A tyrosine on a strand of the target sits where two of the starting nanobody's loops, CDR2 and CDR3, meet. The target is an N-acetyltransferase domain-containing protein from Bacillales. Nothing here is measured in a lab: the structures are predicted, and each effect is judged from the computed interface.

Target sequence: MVWQEKSLQPVEDLTLRQAEVDDLDMRIRLSVEAFGMSREDAQSMERSFEKEGNTNMLMIDVNGQTVGKIRVSQKDGQAWIYGFSILPEHQGKGIGRNVLRRVIKDQSSVGHSVHLEVETKNDHALGLYKAVGFQIVHSQDYYLYRL

Starting nanobody: QVQLVESGGGLVQAGDSLRLSCAASGRSISHKTMGWFRQALGKEREFVAVIMGHTGDTYYTDSVKGRFTISRDNAKNTVYLQMNSLKPEDTAVYYCARIADYLNADTGSGKLIPYWGQGTQVTVSS

Predicted structure:
């Protein structure tokens, strides 16, 4: 069996766009619903991120509808993924895998390695990241991956 | 598990400076996202500052931006909050937190789990 690029099924009209002020309520919703933050903590943190121009925060649009967010922070040839979340009703549709591969492609084109941290007990997320091509480089209670 | 112990609080006058320390034990906090939160009497806890994991990017709530600086010393396994030009409205219990950013693109089931310290009181008199 030959591994092939076609294992990534396209998600129609998937766009990564810069977060804007109008996205604040959706970012709060994502932090509460996808991450399980208290609403008060989510509001406080997201409002502070909004005021910095938020150049590292991307919104995930599918068919013109915002369904998720991802922060991609770059430093010293590395791109670090934070706060990657998709609304529960849009999960399990391959959106996350497509977004990760898009981010990897974009960062690789400028010479950046891509990194993230995942909880060791999260077997589903670990399987997804391994399937996309991440490898474990450090292990404690949380794993660090790099490509 | 990580254990976080805050210190450096106290009673100061408006315009003074303080440096809070958050010493971590049990686990290294090198390259971990760490934050400071505060809770004034009768109010909800609010975000103050965060230093992101490996990138070291920092973010601040508006009311402290330009006055407070979050930093870390990996050799001492310690995070700092330098607080300058303190105001009476900065009076609060300050909590250090390790913010675990668990990423799950398909389920979104990652948790931002703050592991909290005990808190240190900062009181700013007018």
């Amino acid at each position: 069996m030959v591994w092939q690029e076609k294992s990534l099924q396209p998600v129609e009209d998937l766009t990564l766009r810069q977060a804007e002020v109008d996205d604040l309520d959706m970012r709060i919703r994502l932090s509460v619903e996808a991450f399980g933050m208290s609403r008060e903590d989510a509001q406080s943190m997201e409002r502070s991120f909004e005021k910095e121009g938020n150049t590292n925060m991307l919104m995930i649009d599918v068919n013109g509808q915002t369904v998720g967010k991802i922060r991609v922070s770059q430093k010293d040839g590395q791109a670090w993924i934070y706060g990657f979340s998709i609304l529960p009703e849009h999960q399990g549709k391959g959106i996350g895998r497509n977004v990760l591969r898009r981010v990897i492609k974009d960062q690789s084109s400028v010479g950046h390695s891509v990194h993230l941290e995942v909880e060791t007990k999260n077997d589903h997320a670990l399987g997804l990241y391994k399937a996309v091509g991440f490898q474990i480089v450090h292990s404690q209670d949380y794993y660090l991956y790099r490509l | 598990q990580v254990q976080l112990v805050e210190s450096g609080g106290g009673l100061v006058q408006a315009g003074d400076s303080l440096r809070l320390s958050c010493a971590a034990s049990g686990r290294s906090i090198s390259h971990k996202t760490m934050g400071w939160f505060r809770q004034a009497l009768g109010k909800e806890r609010e975000f103050v500052a965060v230093i992101m994991g490996h990138t070291g990017d920092t973010y601040y709530t508006d009311s402290v931006k330009g006055r407070f600086t979050i930093s870390r010393d990996n050799a001492k396994n310690t995070v700092y909050l330098q607080m300058n030009s303190l105001k009476p409205e900065d009076t609060a219990v300050y909590y250090c937190a390790r913010i675990a950013d668990y990423l799950n693109a398909d389920t979104g089931s990652g948790k931002l789990i703050p592991y909290w310290g005990q808190g240190t009181q900062v009181t700013v008199s007018s």

That tyrosine is Y82, with numbering running sequentially along each chain rather than by an antibody scheme. Each mutant is built on, and compared with, the best design so far, which I call the parent.

The first mutant has Y to I at position 59 in CDR2 and Y to K at position 102 in CDR3. Binder Y59 rests on target F49 and E52, while binder Y102 lies against target E119 and hydrogen-bonds to Y142. The pair is expected to enhance affinity and is carried forward. I59 keeps the old partners and adds target S48, whereas K102 keeps only E119. A branched aliphatic side chain may fit the helix around F49 better, though neither edit is tested alone.

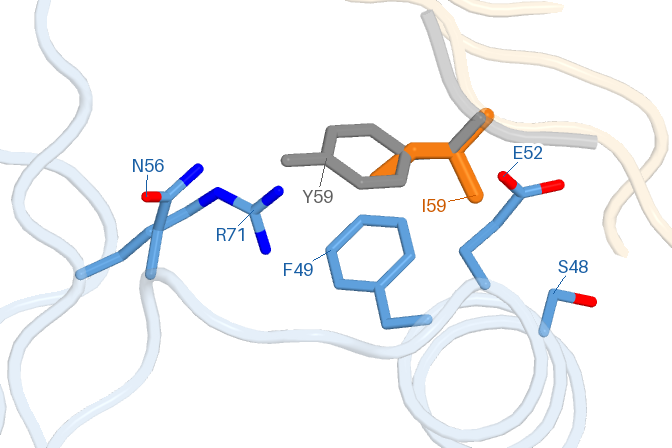
Y to I at position 59 by target S48, F49, E52 and R71, with the old side chain gray, the new one orange and target residues blue. Dashes in these pictures mark polar contacts in a single prediction; a bond that most other predictions lack is treated as absent in the text.

Next come M to D at position 52, I to L at position 59 and G to Y at position 108. Binder M52 touches target R71 and Y82, I59 sits on the F49 helix, and G108 grazes target Q91. This mutant is expected to reduce affinity, so the parent stays. Its pose is too uncertain to read contacts from. Putting a carboxylate where methionine packs could be costly, as could a ring in place of glycine, but the cause is unresolved.

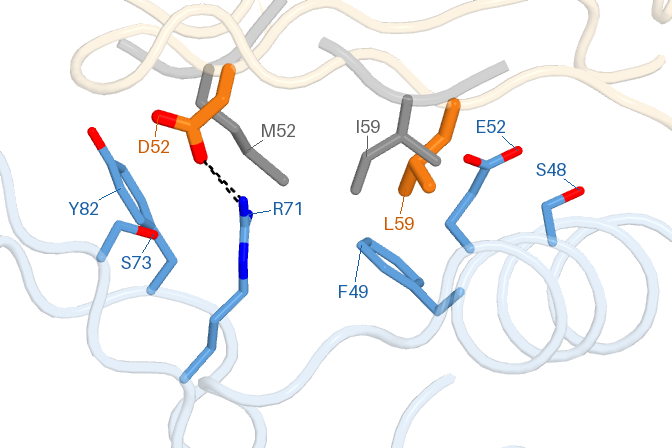
I to L at position 59 and M to D at position 52, with target F49, E52, R71 and Y82.

P to F at position 114 changes a CDR3 residue that has no consistent contact with the target. The edit is expected to enhance affinity and joins the parent. F114 reaches target M37, and an aromatic ring against methionine is a plausible source of the gain. The pose also shifts, bringing the binder's G110 backbone to target F84 and breaking the salt bridge from binder D62 to target K51, so the benefit may not all be local.

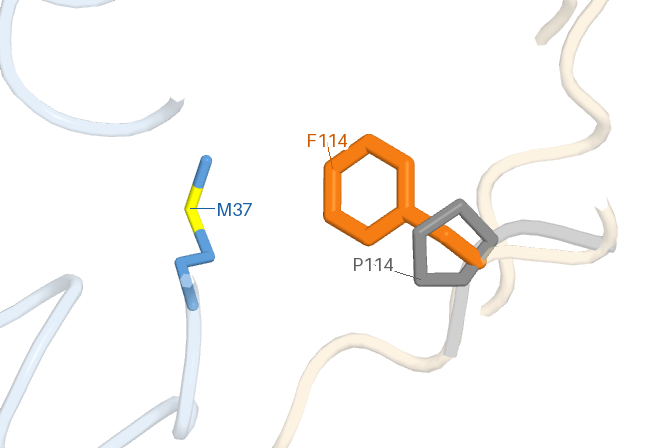
P to F at position 114, beside target M37.

Its neighbor also lacks a regular partner on the target, and here the edit is I to L at position 113. Affinity is expected to stay about level, and isoleucine is retained. Leucine finds no lasting contact either. A few contacts come and go elsewhere, but a conservative swap off the contact surface probably has little to act on.

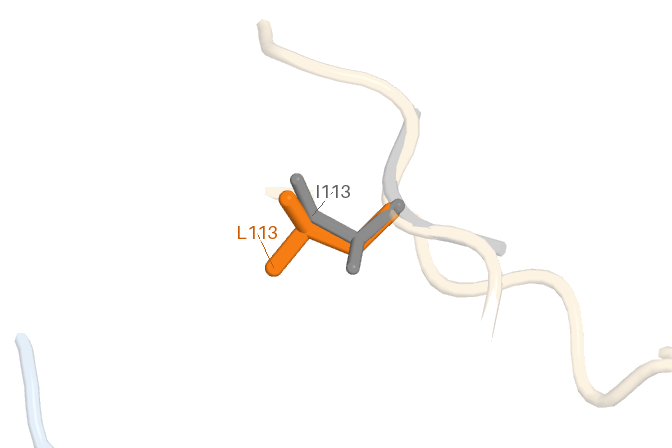
I to L at position 113, with no target residue near enough to draw.

Back in CDR2, G to S at position 53 adds a side chain where glycine only brushes target Y82. This is expected to enhance affinity, making a new parent. The backbone hydrogen bond to Y82 passes from binder H54 to S53, and H54 now bonds to target E117 and touches L144. Since the S53 bond uses its backbone, serine may help mainly by shaping the loop.

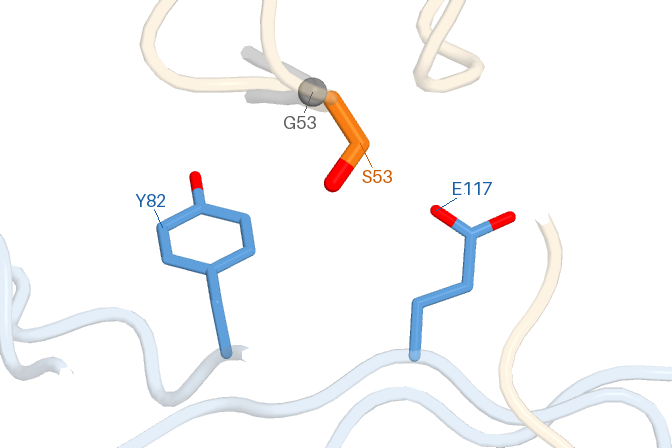
G to S at position 53, with target Y82 and E117.

Now take L to R at position 112. The leucine lies on target F35 and M37 and pairs its backbone with that of F35. Arginine is expected to enhance affinity, and it is kept. It makes the same contacts, presumably through its long aliphatic stem, so local packing does not explain the gain. Elsewhere, binder D101 meets F35, and binder K32 replaces R27 in a salt bridge with target D141.

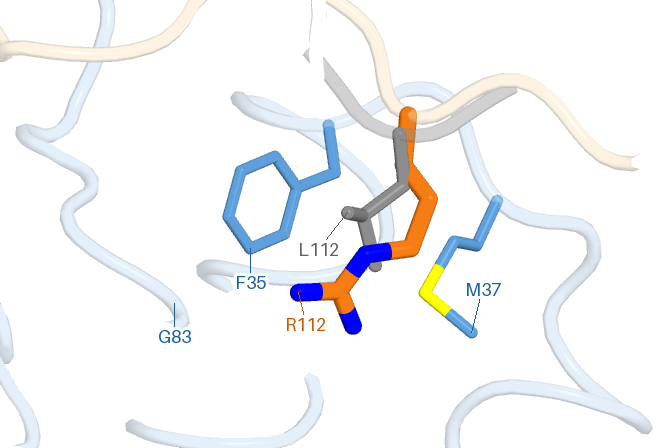
L to R at position 112, near target F35, M37 and G83.

The following mutant combines T to I at position 55, D to E at position 57 and L to A at position 103. Binder T55 touches target K75 and W80 and hydrogen-bonds to Y82, D57 forms a salt bridge with target R71, and L103 contacts target V118 and Y129. Together they are expected to enhance affinity, and all are carried forward.

I55 gives up the Y82 bond but adds packing on target S73. E57 holds R71 while reaching hydrogen bonds with target N56 and S73. A103 sits against target V118 and A125 and pairs its backbone with that of E119. Longer reach at 57 and a closer backbone approach at 103 are both reasonable explanations, but the credit cannot be divided.

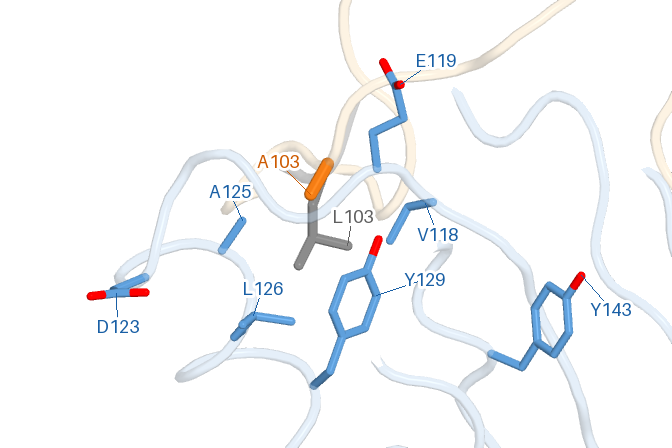
L to A at position 103, among target V118, E119, A125 and Y129.

Then come I to T at position 55, A to I at position 100 and N to R at position 104. Binder I55 covers target S73, K75 and W80, A100 touches target E119, and N104 skims target Q91, A125, L128 and Y129. No clear change in affinity is expected, so the parent stands. T55 recovers its Y82 bond, I100 spreads over target E117 to E119, and R104 reaches target F84 and Y129. Losses elsewhere, including the salt bridge from binder R27 to target D141, may offset these additions.

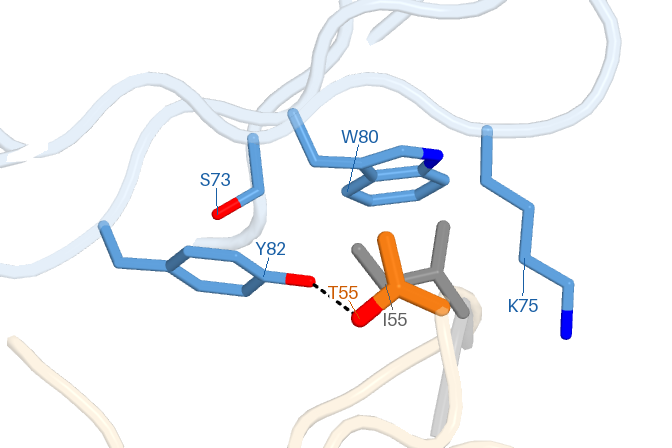
I to T at position 55, with target S73, K75, W80 and Y82.

T to I at position 107 removes the hydroxyl from a residue resting on target I86 and Q91. Expected affinity hardly moves, and the edit is dropped. I107 settles into a largely hydrophobic patch that includes target F84, L100, L128 and Y129. It leaves its old partners to get there, so this may simply trade one comparable seat for another.

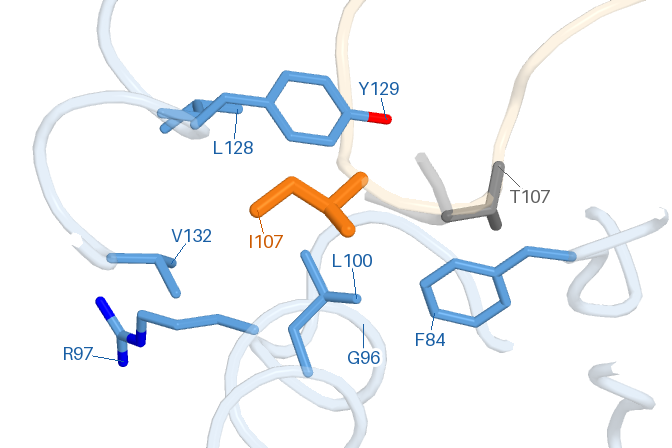
T to I at position 107, with target F84, R97, L100, L128 and Y129.

Another mutant carries A to T at position 105, D to F at position 106 and R to L at position 112. Binder A105 touches target A125, D106 contacts target Q91 and bonds to the G92 backbone, and R112 lies on target F35 and M37. The combination is expected to reduce affinity and is set aside.

T105 moves to target F84 and Y129, F106 enters the patch around target L100 and L128, and L112 keeps the arginine's contacts. The G92 bond disappears, as does the backbone pairing of binder A103 with target E119. The added packing may pull CDR3 off these anchors, although undoing the favorable edit at 112 could also contribute.

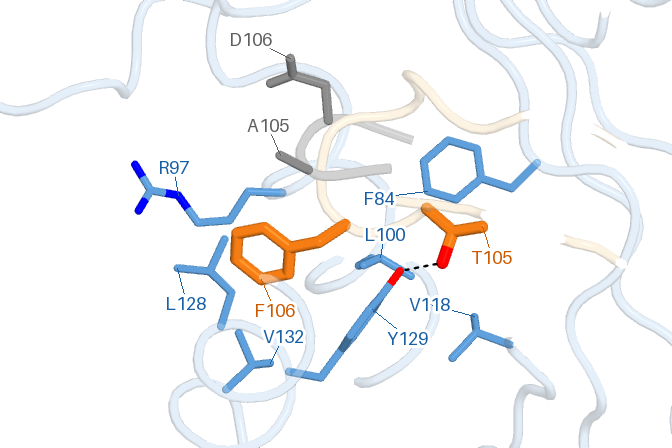
D to F at position 106 and A to T at position 105, with the old binder laid onto the new pose near target F84, L100, L128 and Y129.

Consider R to Y at position 27, H to K at position 31 and Y to Q at position 115. In CDR1, R27 forms salt bridges with target E119 and D141, and H31 grazes target E117, while Y115 in CDR3 just reaches E119. This set is expected to leave affinity much the same and is not adopted. Y27 and Q115 have no stable partners, and K31 remains marginal. Binder R98 switches from E117 to E119, which perhaps compensates for the missing arginine.

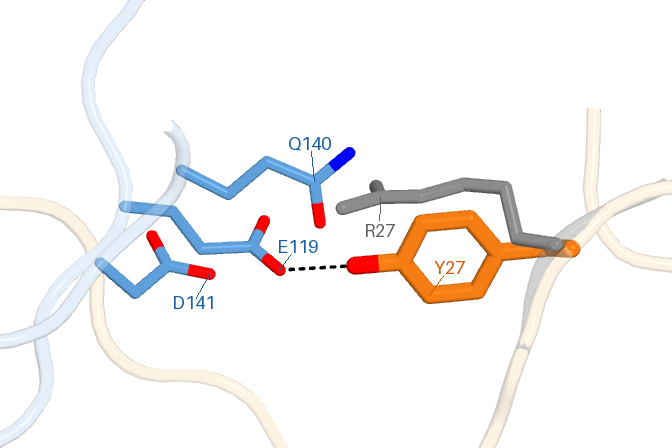
R to Y at position 27, with target E119, Q140 and D141.

I to D at position 59 puts an acid where isoleucine lies against target F49 and E52. It is expected to reduce affinity sharply, and the parent keeps I59. D59 still touches F49 and even gains a salt bridge with target R71, but it sits close to the negative E52. Repulsion and the cost of stripping water from a carboxylate probably outweigh that bridge. Binder K32 also loses its bridge to target E117.

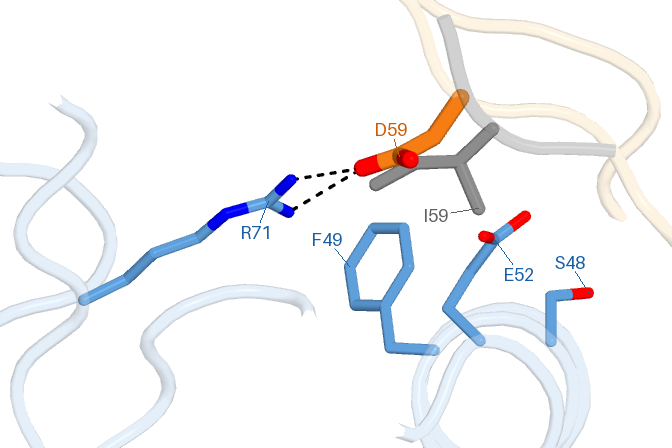
I to D at position 59, beside target S48, F49, E52 and R71.

With G to R at position 110, a long side chain replaces a glycine that lightly contacts target A34 and F35. The expected effect on affinity is neutral, so glycine stays. R110 lies against target F35, F84 and V118 and hydrogen-bonds to Y129 and the backbones of F84 and E117. The contacts alone do not explain the flat result, though confining a flexible, charged side chain may cost what it earns.

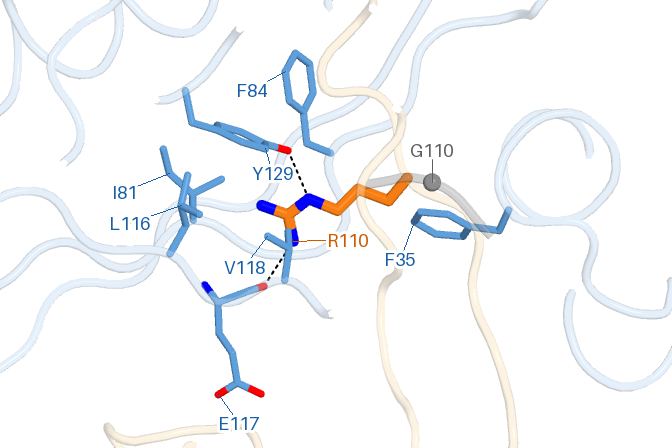
G to R at position 110, among target F35, F84, E117, V118 and Y129.

One residue along is K to M at position 111, where lysine only skirts the target from E33 to G36. Methionine is expected to reduce affinity by a large margin and is discarded. M111 turns to target F49 and Y82, while binder R112 loses its backbone bond to F35 and its packing on F35 and M37. The new hydrophobic side chain seems to draw the loop into another arrangement at its neighbor's expense.

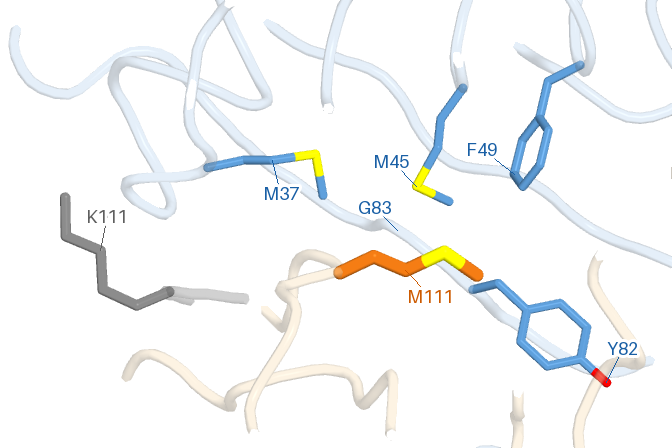
K to M at position 111, with the old binder laid onto the new pose near target M37, M45, F49 and Y82.

A to L at position 105 is paired with K to N at position 111. The alanine touches target A125, and the lysine makes the same glancing contacts as before. These edits are expected to reduce affinity, leaving the parent in place. L105 reaches target F84, S85, L128 and Y129, and N111 has no settled contact. Binder A103 loses target V118 and its E119 backbone bond, as in the T105 mutant. That suggests bulk at 105 displaces the loop, though neither mutant isolates it.

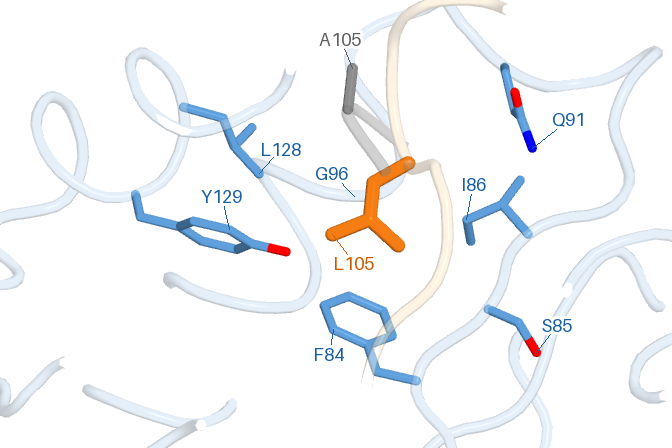
A to L at position 105, with the old binder laid onto the new pose near target F84, S85, L128 and Y129.

I to K at position 59 brings a positive charge to the isoleucine's seat on target F49 and E52. Lysine is expected to reduce affinity and is not kept. It touches both residues but lies near the positive target R71. With E52 and R71 flanking this spot, either charge meets a like charge, which probably explains why neutral isoleucine does better than both lysine and aspartate.

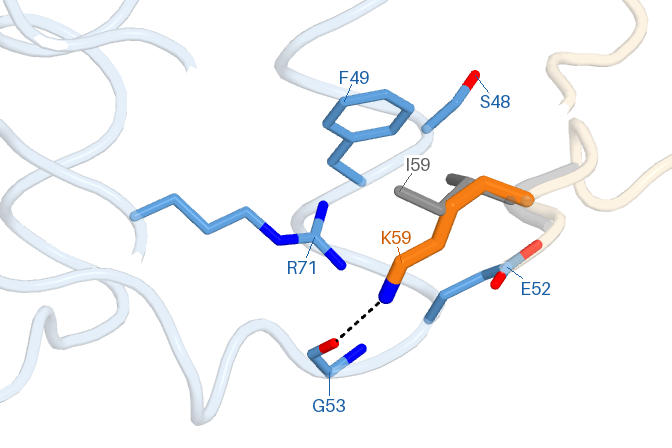
I to K at position 59, beside target F49, E52, G53 and R71.

The best design overall comes from the seventh mutant and differs from the start by S53, I55, E57, I59, K102, A103, R112 and F114. Together these edits are expected to enhance affinity greatly, and the interface is predicted with confidence.

Final nanobody: QVQLVESGGGLVQAGDSLRLSCAASGRSISHKTMGWFRQALGKEREFVAVIMSHIGETIYTDSVKGRFTISRDNAKNTVYLQMNSLKPEDTAVYYCARIADKANADTGSGKRIFYWGQGTQVTVSS

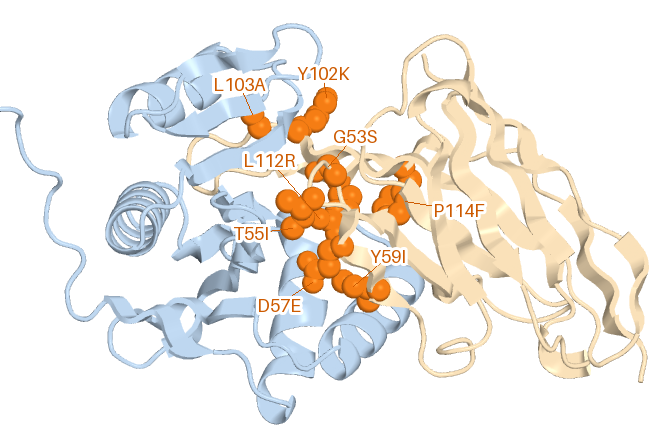
The whole final complex, with the target pale blue, the binder pale orange and side chains that differ from the start as orange spheres.

For this target, the predictions favor a CDR2 with an uncharged, branched residue at 59 against target F49, serine at 53 beside target Y82, and packing from 54 and 55 on target W80. The favored design also has a long acid at 57 reaching target R71. Binder framework residues F37, R45 and F47 cover the target helix from D41 to S48, and binder K32 and R98 meet target E117, though none of these is tested by an edit.

In CDR3, the predictions favor arginine at 112 and an aromatic ring at 114 over the patch formed by target F35, M37 and M45. More tentatively, they favor small residues at 103 and 105, which seem to preserve backbone pairing with target E119, and aspartate at 106 for the target's G92 backbone. They argue against either charge at 59 and against methionine at 111. Extra bulk directed at target F84, L128 and Y129 brings no predicted gain in any mutant that adds it, and fares worse where existing backbone bonds are lost along the way.